# Minibinder design against a putative bacterial Zn-dependent protease

Target sequence: MQVRTTVLIPLLALAACTPRQPPPAPAPVPMPAPVVTPEAEAFARSLRAEAAFEQGIALGRQSRWNEAADAYRASLTLMPTEPRFHLALAEALLQGGREWESADALAAGIRAEEALPSPNHRVLAVDYERLIRLLTRLNRLDEARAAQDRQNQHRRARDQAPPE

Starting binder, 76 residues: SIEELKARLREIAEAIKRGEGEDEALVSLAAVVLEFQKAGRLDEAIQILEQHSDELRRLLRPLIRVVSRYVASQSA

Modelled complex:
Amino acid sequence: MQVRTTVLIPLLALAACTPRQPPPAPAPVPMPAPVVTPEAEAFARSLRAEAAFEQGIALGRQSRWNEAADAYRASLTLMPTEPRFHLALAEALLQGGREWESADALAAGIRAEEALPSPNHRVLAVDYERLIRLLTRLNRLDEARAAQDRQNQHRRARDQAPPE
Amino acid sequence: SIEELKARLREIAEAIKRGEGEDEALVSLAAVVLEFQKAGRLDEAIQILEQHSDELRRLLRPLIRVVSRYVASQSA
Repeated sequence: MQVRTTVLIPLLALAACTPRQPPPAPAPVPMPAPVVTPEAEAFARSLRAEAAFEQGIALGRQSRWNEAADAYRASLTLMPTEPRFHLALAEALLQGGREWESADALAAGIRAEEALPSPNHRVLAVDYERLIRLLTRLNRLDEARAAQDRQNQHRRARDQAPPE
Repeated sequence: SIEELKARLREIAEAIKRGEGEDEALVSLAAVVLEFQKAGRLDEAIQILEQHSDELRRLLRPLIRVVSRYVASQSA
């Protein structure tokens, strides 16, 4: 008389040994990164910053100025020296009625441009004009005077630049 | 080969779509897109990414800007 050799694994023992909740999904298998170089990492950081910047633009087109400002600040966390991101933040803050913060962001964008190896004196003269008007309206007059002196320096440098 | 680059690009695109290893996937994306640029075939990479997902379509303008900046920096 041959008894069927069915290995009865006790269902209770298996249930007790098996976690009831699904485990977290396994960590995604990272793409092999044979190109983990400082260059590739800088590229990826720039890509994330530019994507957040595009989101800020899209939010601004919907007049969602505070959300646009938040997106531009996310870009600045990734690339704090990019003049375009500071200037976009300043515009979103201005449109959202946050003029004091807008002046600070605009000044930061101007300083970021001035720190570049080859600053654009024409653009800087225009941006200083905006800053001066905003600071004057806010009664930040010492800062407006200092901005005027800097603007004059850039106007002189613009006038001395070789033609393109 | 260009066919190997296309296969790699699609694999990276799937990883990004799944949200897997976002920073590592973006690093791999950067490397493969630069190889397409060196081969003079950047538009083929853009076409593949454009068709893959909405997330990657949103990355196209940022991607073009970053690649252009990199190329400009090589002539400094």

All structures and outcomes here come from computational prediction, and none is a laboratory measurement.

## Round 1: P62->R

Binder P62, in helix 4, rests against target E50, A51 and E54. With arginine in its place, the design scores below the starting binder, which remains the best design so far. The variant has no reliably predicted pose. A positive charge might seem suited to the glutamates, but the site probably prefers proline's compact ring or the backbone shape it imposes.

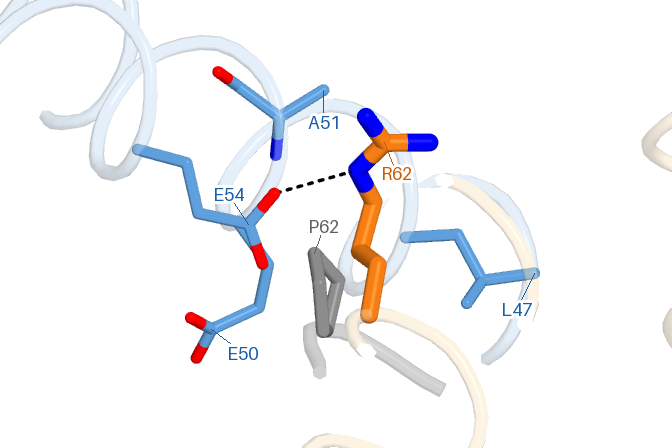
P62->R beside target L47, E50, A51 and E54, with the old side chain in gray, the new one in orange and target residues in blue. The close-ups each come from a single predicted structure, whose polar contacts are dashed; the text counts only contacts that most of the models share.

## Round 2: D23->Y/R69->F/Y70->F

Binder D23, in helix 2, grazes target R48. In helix 4, R69 forms a salt bridge with target E50 while lying near the like-charged R84, and Y70 contacts and hydrogen-bonds to target E39. The combination is predicted to be harmless, but brings no gain and is not kept.

Y23 contacts and hydrogen-bonds to target E41, F69 has no stable partner, and F70 lies against target E39, A42 and F43. Binder R65 adds a salt bridge to target E54 and leaves R84. The new contacts may offset the lost polar ones.

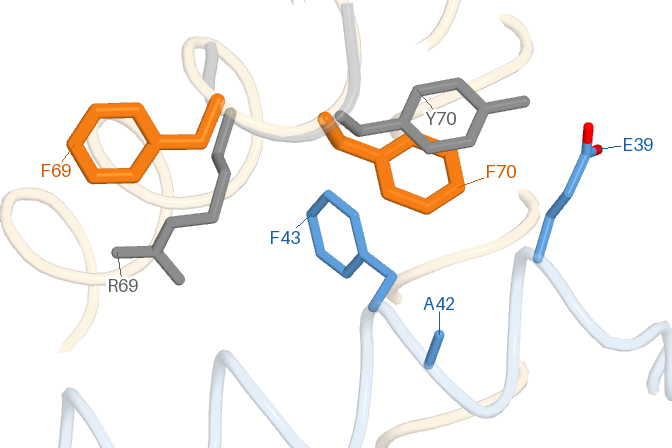
Y70->F and R69->F near target E39, A42 and F43, with the old binder overlaid on the new pose.

## Round 3: S28->D

Binder S28, in helix 2, only brushes M31 in a target loop. The aspartate variant is superior by the score and becomes the best design so far. D28 sits against target P34, as binder R8 and V32 now do too. No salt bridge appears for the new charge, so the likely benefit is a closer fit of the loop against helices 1 and 2.

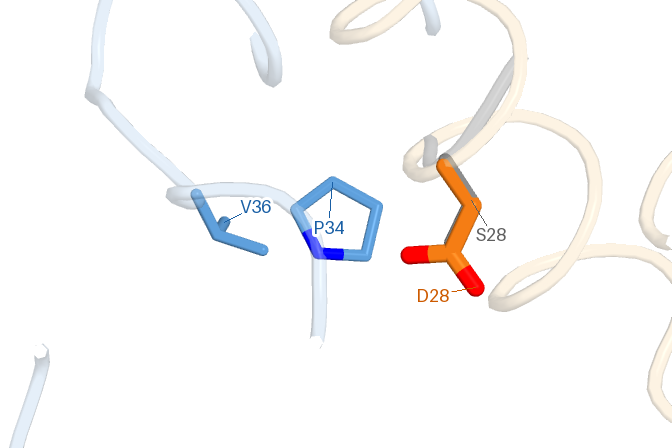
S28->D near target P34 and V36, with the old binder overlaid on the new pose.

## Round 4: L26->A

Binder L26, in helix 2, leans on target R48. Shortening it to alanine is predicted to be very harmful, and leucine stays. The complex no longer settles into a dependable pose. Leucine can cover the nonpolar stem of an arginine, which alanine is probably too short to do; it may also support the binder's own fold.

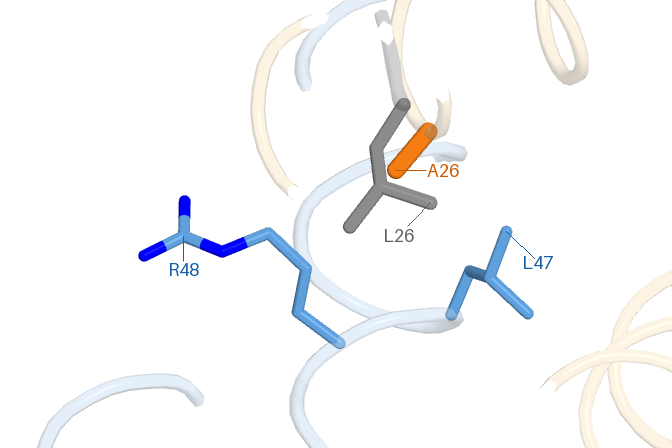
L26->A beside target L47 and R48.

## Round 5: V67->G

Binder V67, in helix 4, touches the ring of target F43. The glycine variant scores far below the best design so far and is dropped. Its placement on the target is too uncertain to read contacts from. Glycine removes the nonpolar side chain and tends to loosen helices, and either effect could explain the loss.

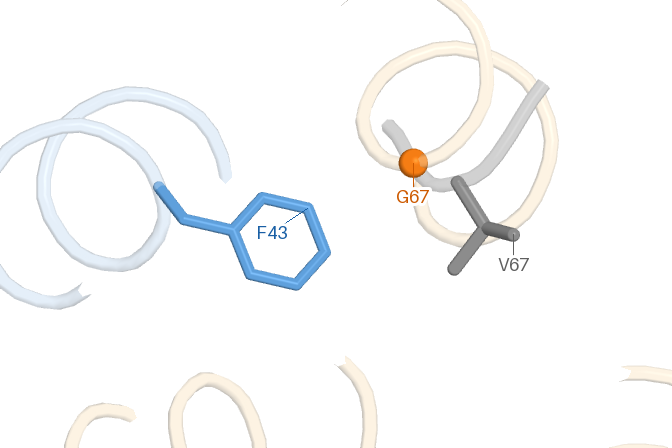
V67->G beside target F43.

## Round 6: V67->P

The same binder valine, which contacts target F43, now becomes proline. This design is greatly inferior by the score, so V67 stays.

P67 makes no lasting contact, and the pose shifts. Binder V33, L59 and L63 pick up target F43, A51 and E50, respectively. Binder R8 leaves target P34, P62 leaves target A51, and K38 loses its salt bridge to target E39. Proline lacks the backbone NH needed within a helix, so it probably distorts helix 4 as well as giving up F43.

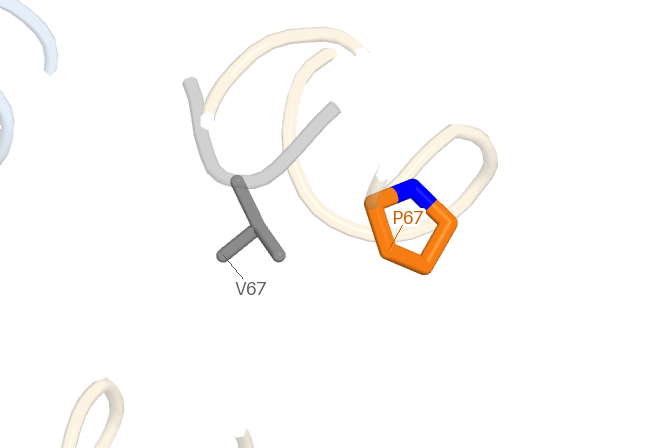
V67->P with the old binder overlaid on the new pose and no target residue near enough to draw.

## Round 7: A30->S

Binder A30, in helix 2, sits against target F43 and A44. Serine is predicted to be helpful and joins D28 in the best design so far. S30 keeps both contacts and adds a hydrogen bond to the backbone of target A44. It is probably small enough to preserve the close fit while giving its hydroxyl a partner.

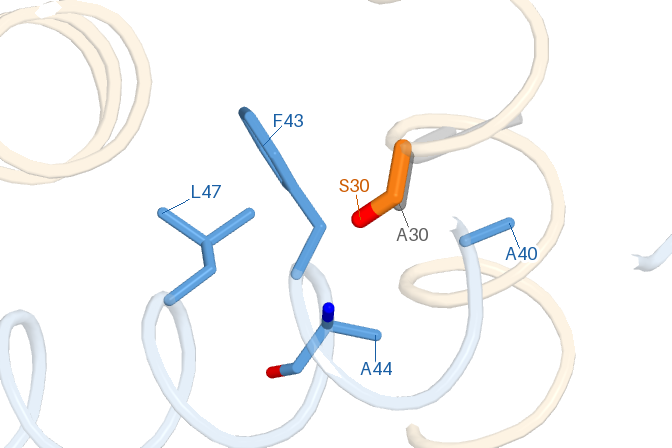
A30->S among target A40, F43, A44 and L47.

## Round 8: R8->H/V66->F/R69->V

Binder R8, in helix 1, contacts target M31 and P34 and hydrogen-bonds to the backbone of P32. In helix 4, V66 nestles among target F43, S46, L47 and E50, and R69 pairs with E50 near target R84. Together the edits score far below the best design so far and are discarded.

No trustworthy pose emerges. Phenylalanine may be too bulky for the enclosed site at 66, but the other edits remove residues that make polar contacts, and the effects cannot be separated.

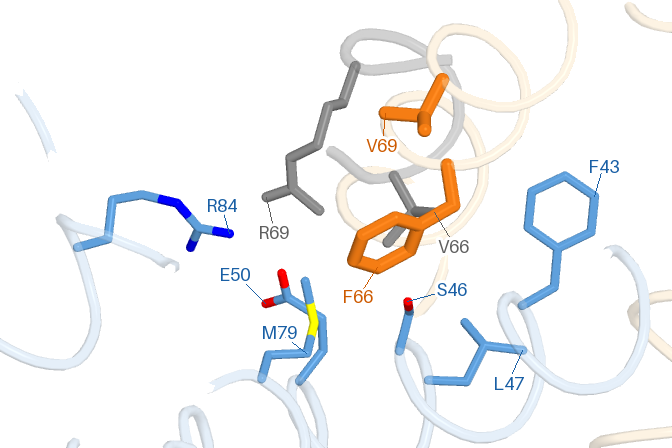
V66->F and R69->V near target F43, S46, L47, E50, M79 and R84.

## Round 9: A72->G

Binder A72, late in helix 4, has no consistent contact with the target. Glycine here scores about level with the best design so far, and alanine is retained. G72 makes no consistent contact either. The contrast with V67->G suggests that glycine costs little when it lies outside the interface and near the end of the helix.

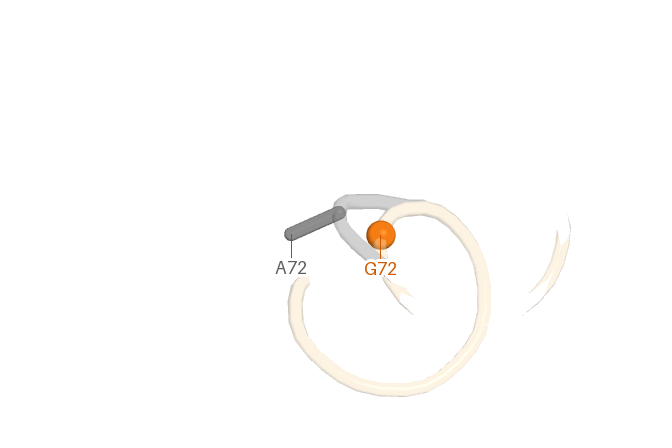
A72->G, with no target residue within drawing range.

## Round 10: R8->Q/V27->A/R61->K

Binder R8 lies along target M31 and P34 and hydrogen-bonds to the P32 backbone. V27, in helix 2, touches target V36 and A44. Binder R61, in helix 4, forms a salt bridge with target E54 but is close to the target's own R61. The set scores above the best design so far, and all three edits are carried forward.

Q8 keeps the backbone hydrogen bond, A27 only skims target V36, E41 and A44, and binder A31 now meets V36. K61 lies against E54 and keeps the salt bridge without the close like-charge encounter. Less repulsion and more room for the target loop are both plausible reasons, though no edit is tested alone.

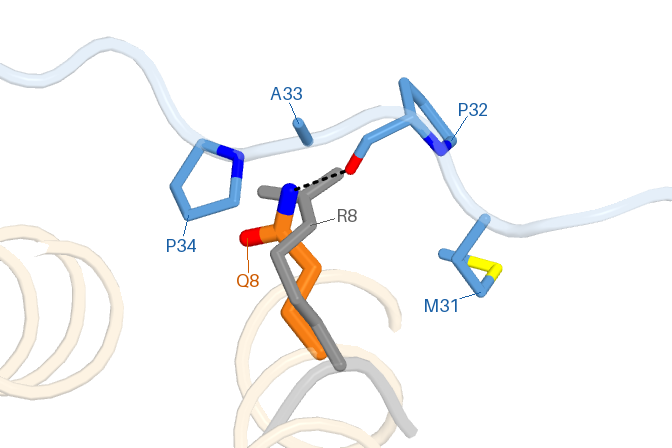
R8->Q beside target M31, P32, A33 and P34.

## Round 11: A15->R/P62->V/V71->F

Binder A15, in helix 1, and V71, in helix 4, have no regular target partners at this stage, while P62 contacts target E50, A51 and E54. The combination is predicted to be very harmful and is not adopted.

R15 and F71 find no regular partners either. V62 keeps proline's contacts and adds target L47, but binder K61 loses its contact and salt bridge with target E54, and R65 no longer packs against E50. These losses flank position 62, which casts suspicion on the valine without isolating it.

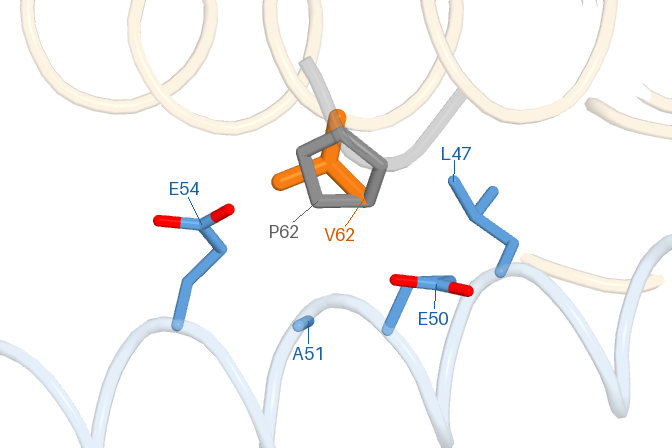
P62->V beside target L47, E50, A51 and E54.

## Round 12: P62->V

Here the only edit is to binder P62, the residue facing target E50, A51 and E54. The result is far inferior by the score, and proline remains.

V62 again reaches target L47, as does binder L59. However, K61 again parts from target E54, and binder D23 loses a salt bridge to target R48. Valine alone is thus enough for a large predicted loss. Since arginine also fares poorly, proline probably supplies a local shape that seats helix 4 well, which extra nonpolar contact does not replace.

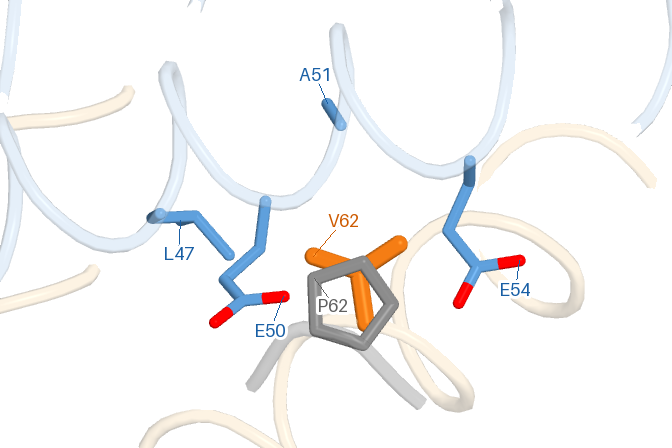
P62->V as a single edit, with target L47, E50, A51 and E54.

## Round 13: D23->E

Binder D23 now lies against target R48 and forms a salt bridge with it. Glutamate is predicted to be harmless, with no clear advantage, so aspartate stays. E23 makes the same contact and salt bridge. The flexible arginine can probably accommodate either length of acidic side chain.

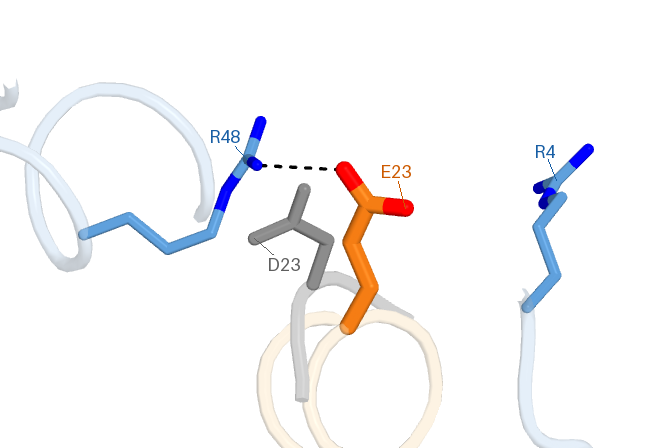
D23->E near target R4 and R48.

## Round 14: D28->T/A31->V/V67->A

In helix 2, binder D28 touches target P34 and A31 touches target V36; in helix 4, V67 meets target F43. The edited design scores below the best design so far and is set aside.

T28 and A67 keep their partners, V31 spreads across target P34, V36 and A40, and binder V33 gains F43. Meanwhile binder V32 leaves P34, V66 leaves target L47, and D23 loses its salt bridge to target R48. The larger V31 or the smaller A67 may change how the helices sit, but no single edit can be blamed.

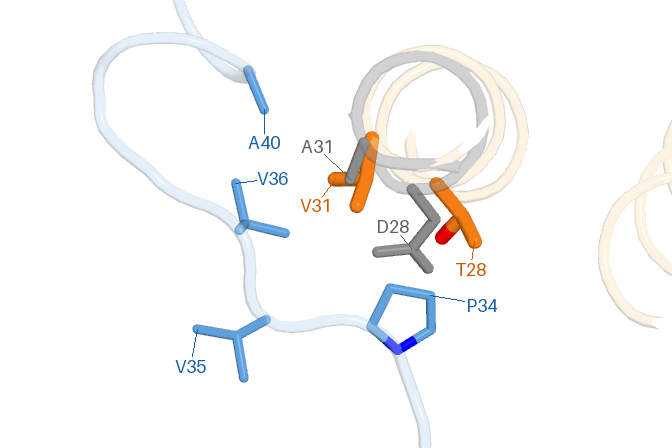
A31->V and D28->T beside target P34, V35, V36 and A40.

## Round 15: D23->N/P62->V/Y70->K

Binder D23 pairs with target R48, and P62 rests on target E50, A51 and E54. Y70 contacts target F43 and E39, hydrogen-bonding to the latter. These edits are strongly inferior by the score, and none is kept.

Neutral N23 hardly reaches R48, and K70 finds no steady partner despite the nearby glutamate. V62 adds target L47 as before, and binder K61 again loses target E54. Binder V33 gains F43, while A31 loses target V36. P62->V could account for the outcome by itself, so the cost of the other edits is unclear.

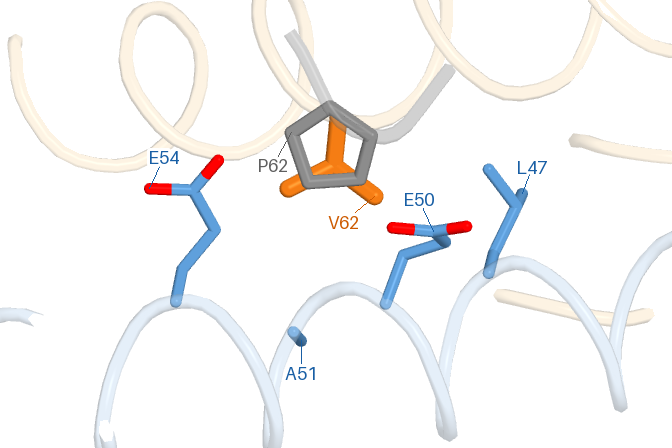
P62->V in the triple variant, with target L47, E50, A51 and E54.

## Round 16: L63->I

Binder L63, in helix 4, spans target F43 and L47. Isoleucine scores about the same, and the best design so far keeps leucine. I63 holds L47 but not F43, which binder Y70 also leaves and binder V33 picks up. The salt bridge from binder K61 to target E54 disappears too. The nonpolar patch seems to tolerate some repacking, and losing that salt bridge is evidently not always costly.

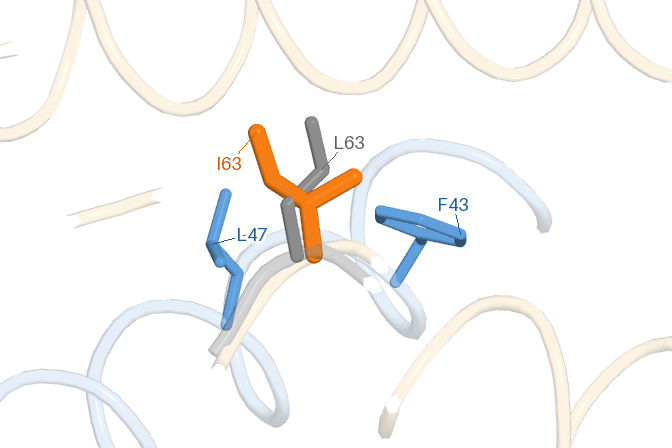
L63->I beside target F43 and L47.

## Round 17: V33->I/V67->I/V71->F

Binder V33, in helix 2, makes only glancing contact with target F43, V67 rests on it, and V71 has no stable partner. Enlarging all three is predicted to be harmful, so the valines stay.

I33 and I67 both contact F43, and F71 grazes it. Binder Y70 loses its contact and hydrogen bond with target E39, and D23 loses its salt bridge to target R48. Added bulk around F43 may push the binder off these polar partners, though each edit's share is unknown.

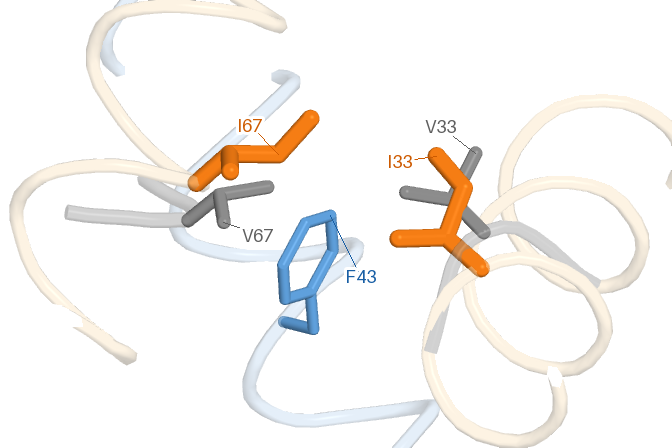
V67->I and V33->I beside target F43.

## The best design and what the target wants

The best design overall comes from round 10 and carries R8->Q/V27->A/S28->D/A30->S/R61->K. It scores far above the starting binder, and its interface is predicted with confidence.

Final sequence: SIEELKAQLREIAEAIKRGEGEDEALADLSAVVLEFQKAGRLDEAIQILEQHSDELRRLLKPLIRVVSRYVASQSA

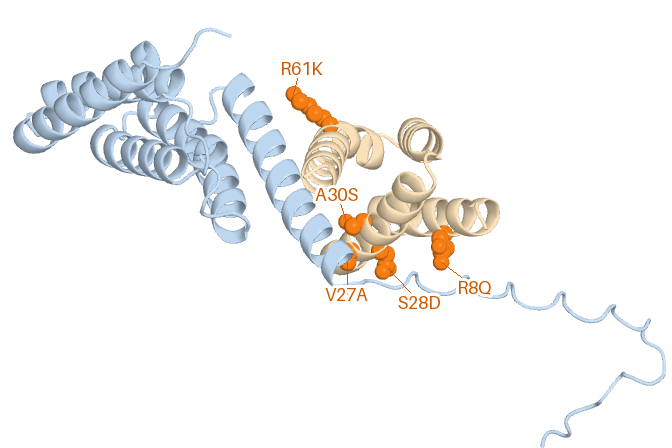
The whole final complex, with the target in pale blue, the binder in pale orange and side chains that differ from the start as orange spheres.

The predictions favor a nonpolar center around target F43 and L47, built from medium-sized side chains at binder L34, L63, V66 and V67. Isoleucine is tolerated at 63. Position 30 suits a small serine against target F43 and A44, although its hydrogen bond from round 7 is not evident in the final model. Leucine is preferred to alanine at 26, against target R48, and proline to valine or arginine at 62.

Around this center, the favored design complements the target's charges. Binder K61, R65 and R69 face target E50 and E54, binder K38 and Y70 engage target E39, and either acid at binder 23 pairs with target R48. These contacts appear less strict, since some can be lost or traded without a penalty.

The target loop from M31 to V36 is held by binder A7, Q8, E11, D28, A31 and V32. Here the predictions favor aspartate over serine at 28, against target P34, and retain a hydrogen-bond donor at 8 for the P32 backbone.

The predictions argue against replacing binder P62, trimming L26, or putting glycine or proline at 67. Less certainly, because the edits come in groups, they also disfavor extra bulk around target F43 and V36.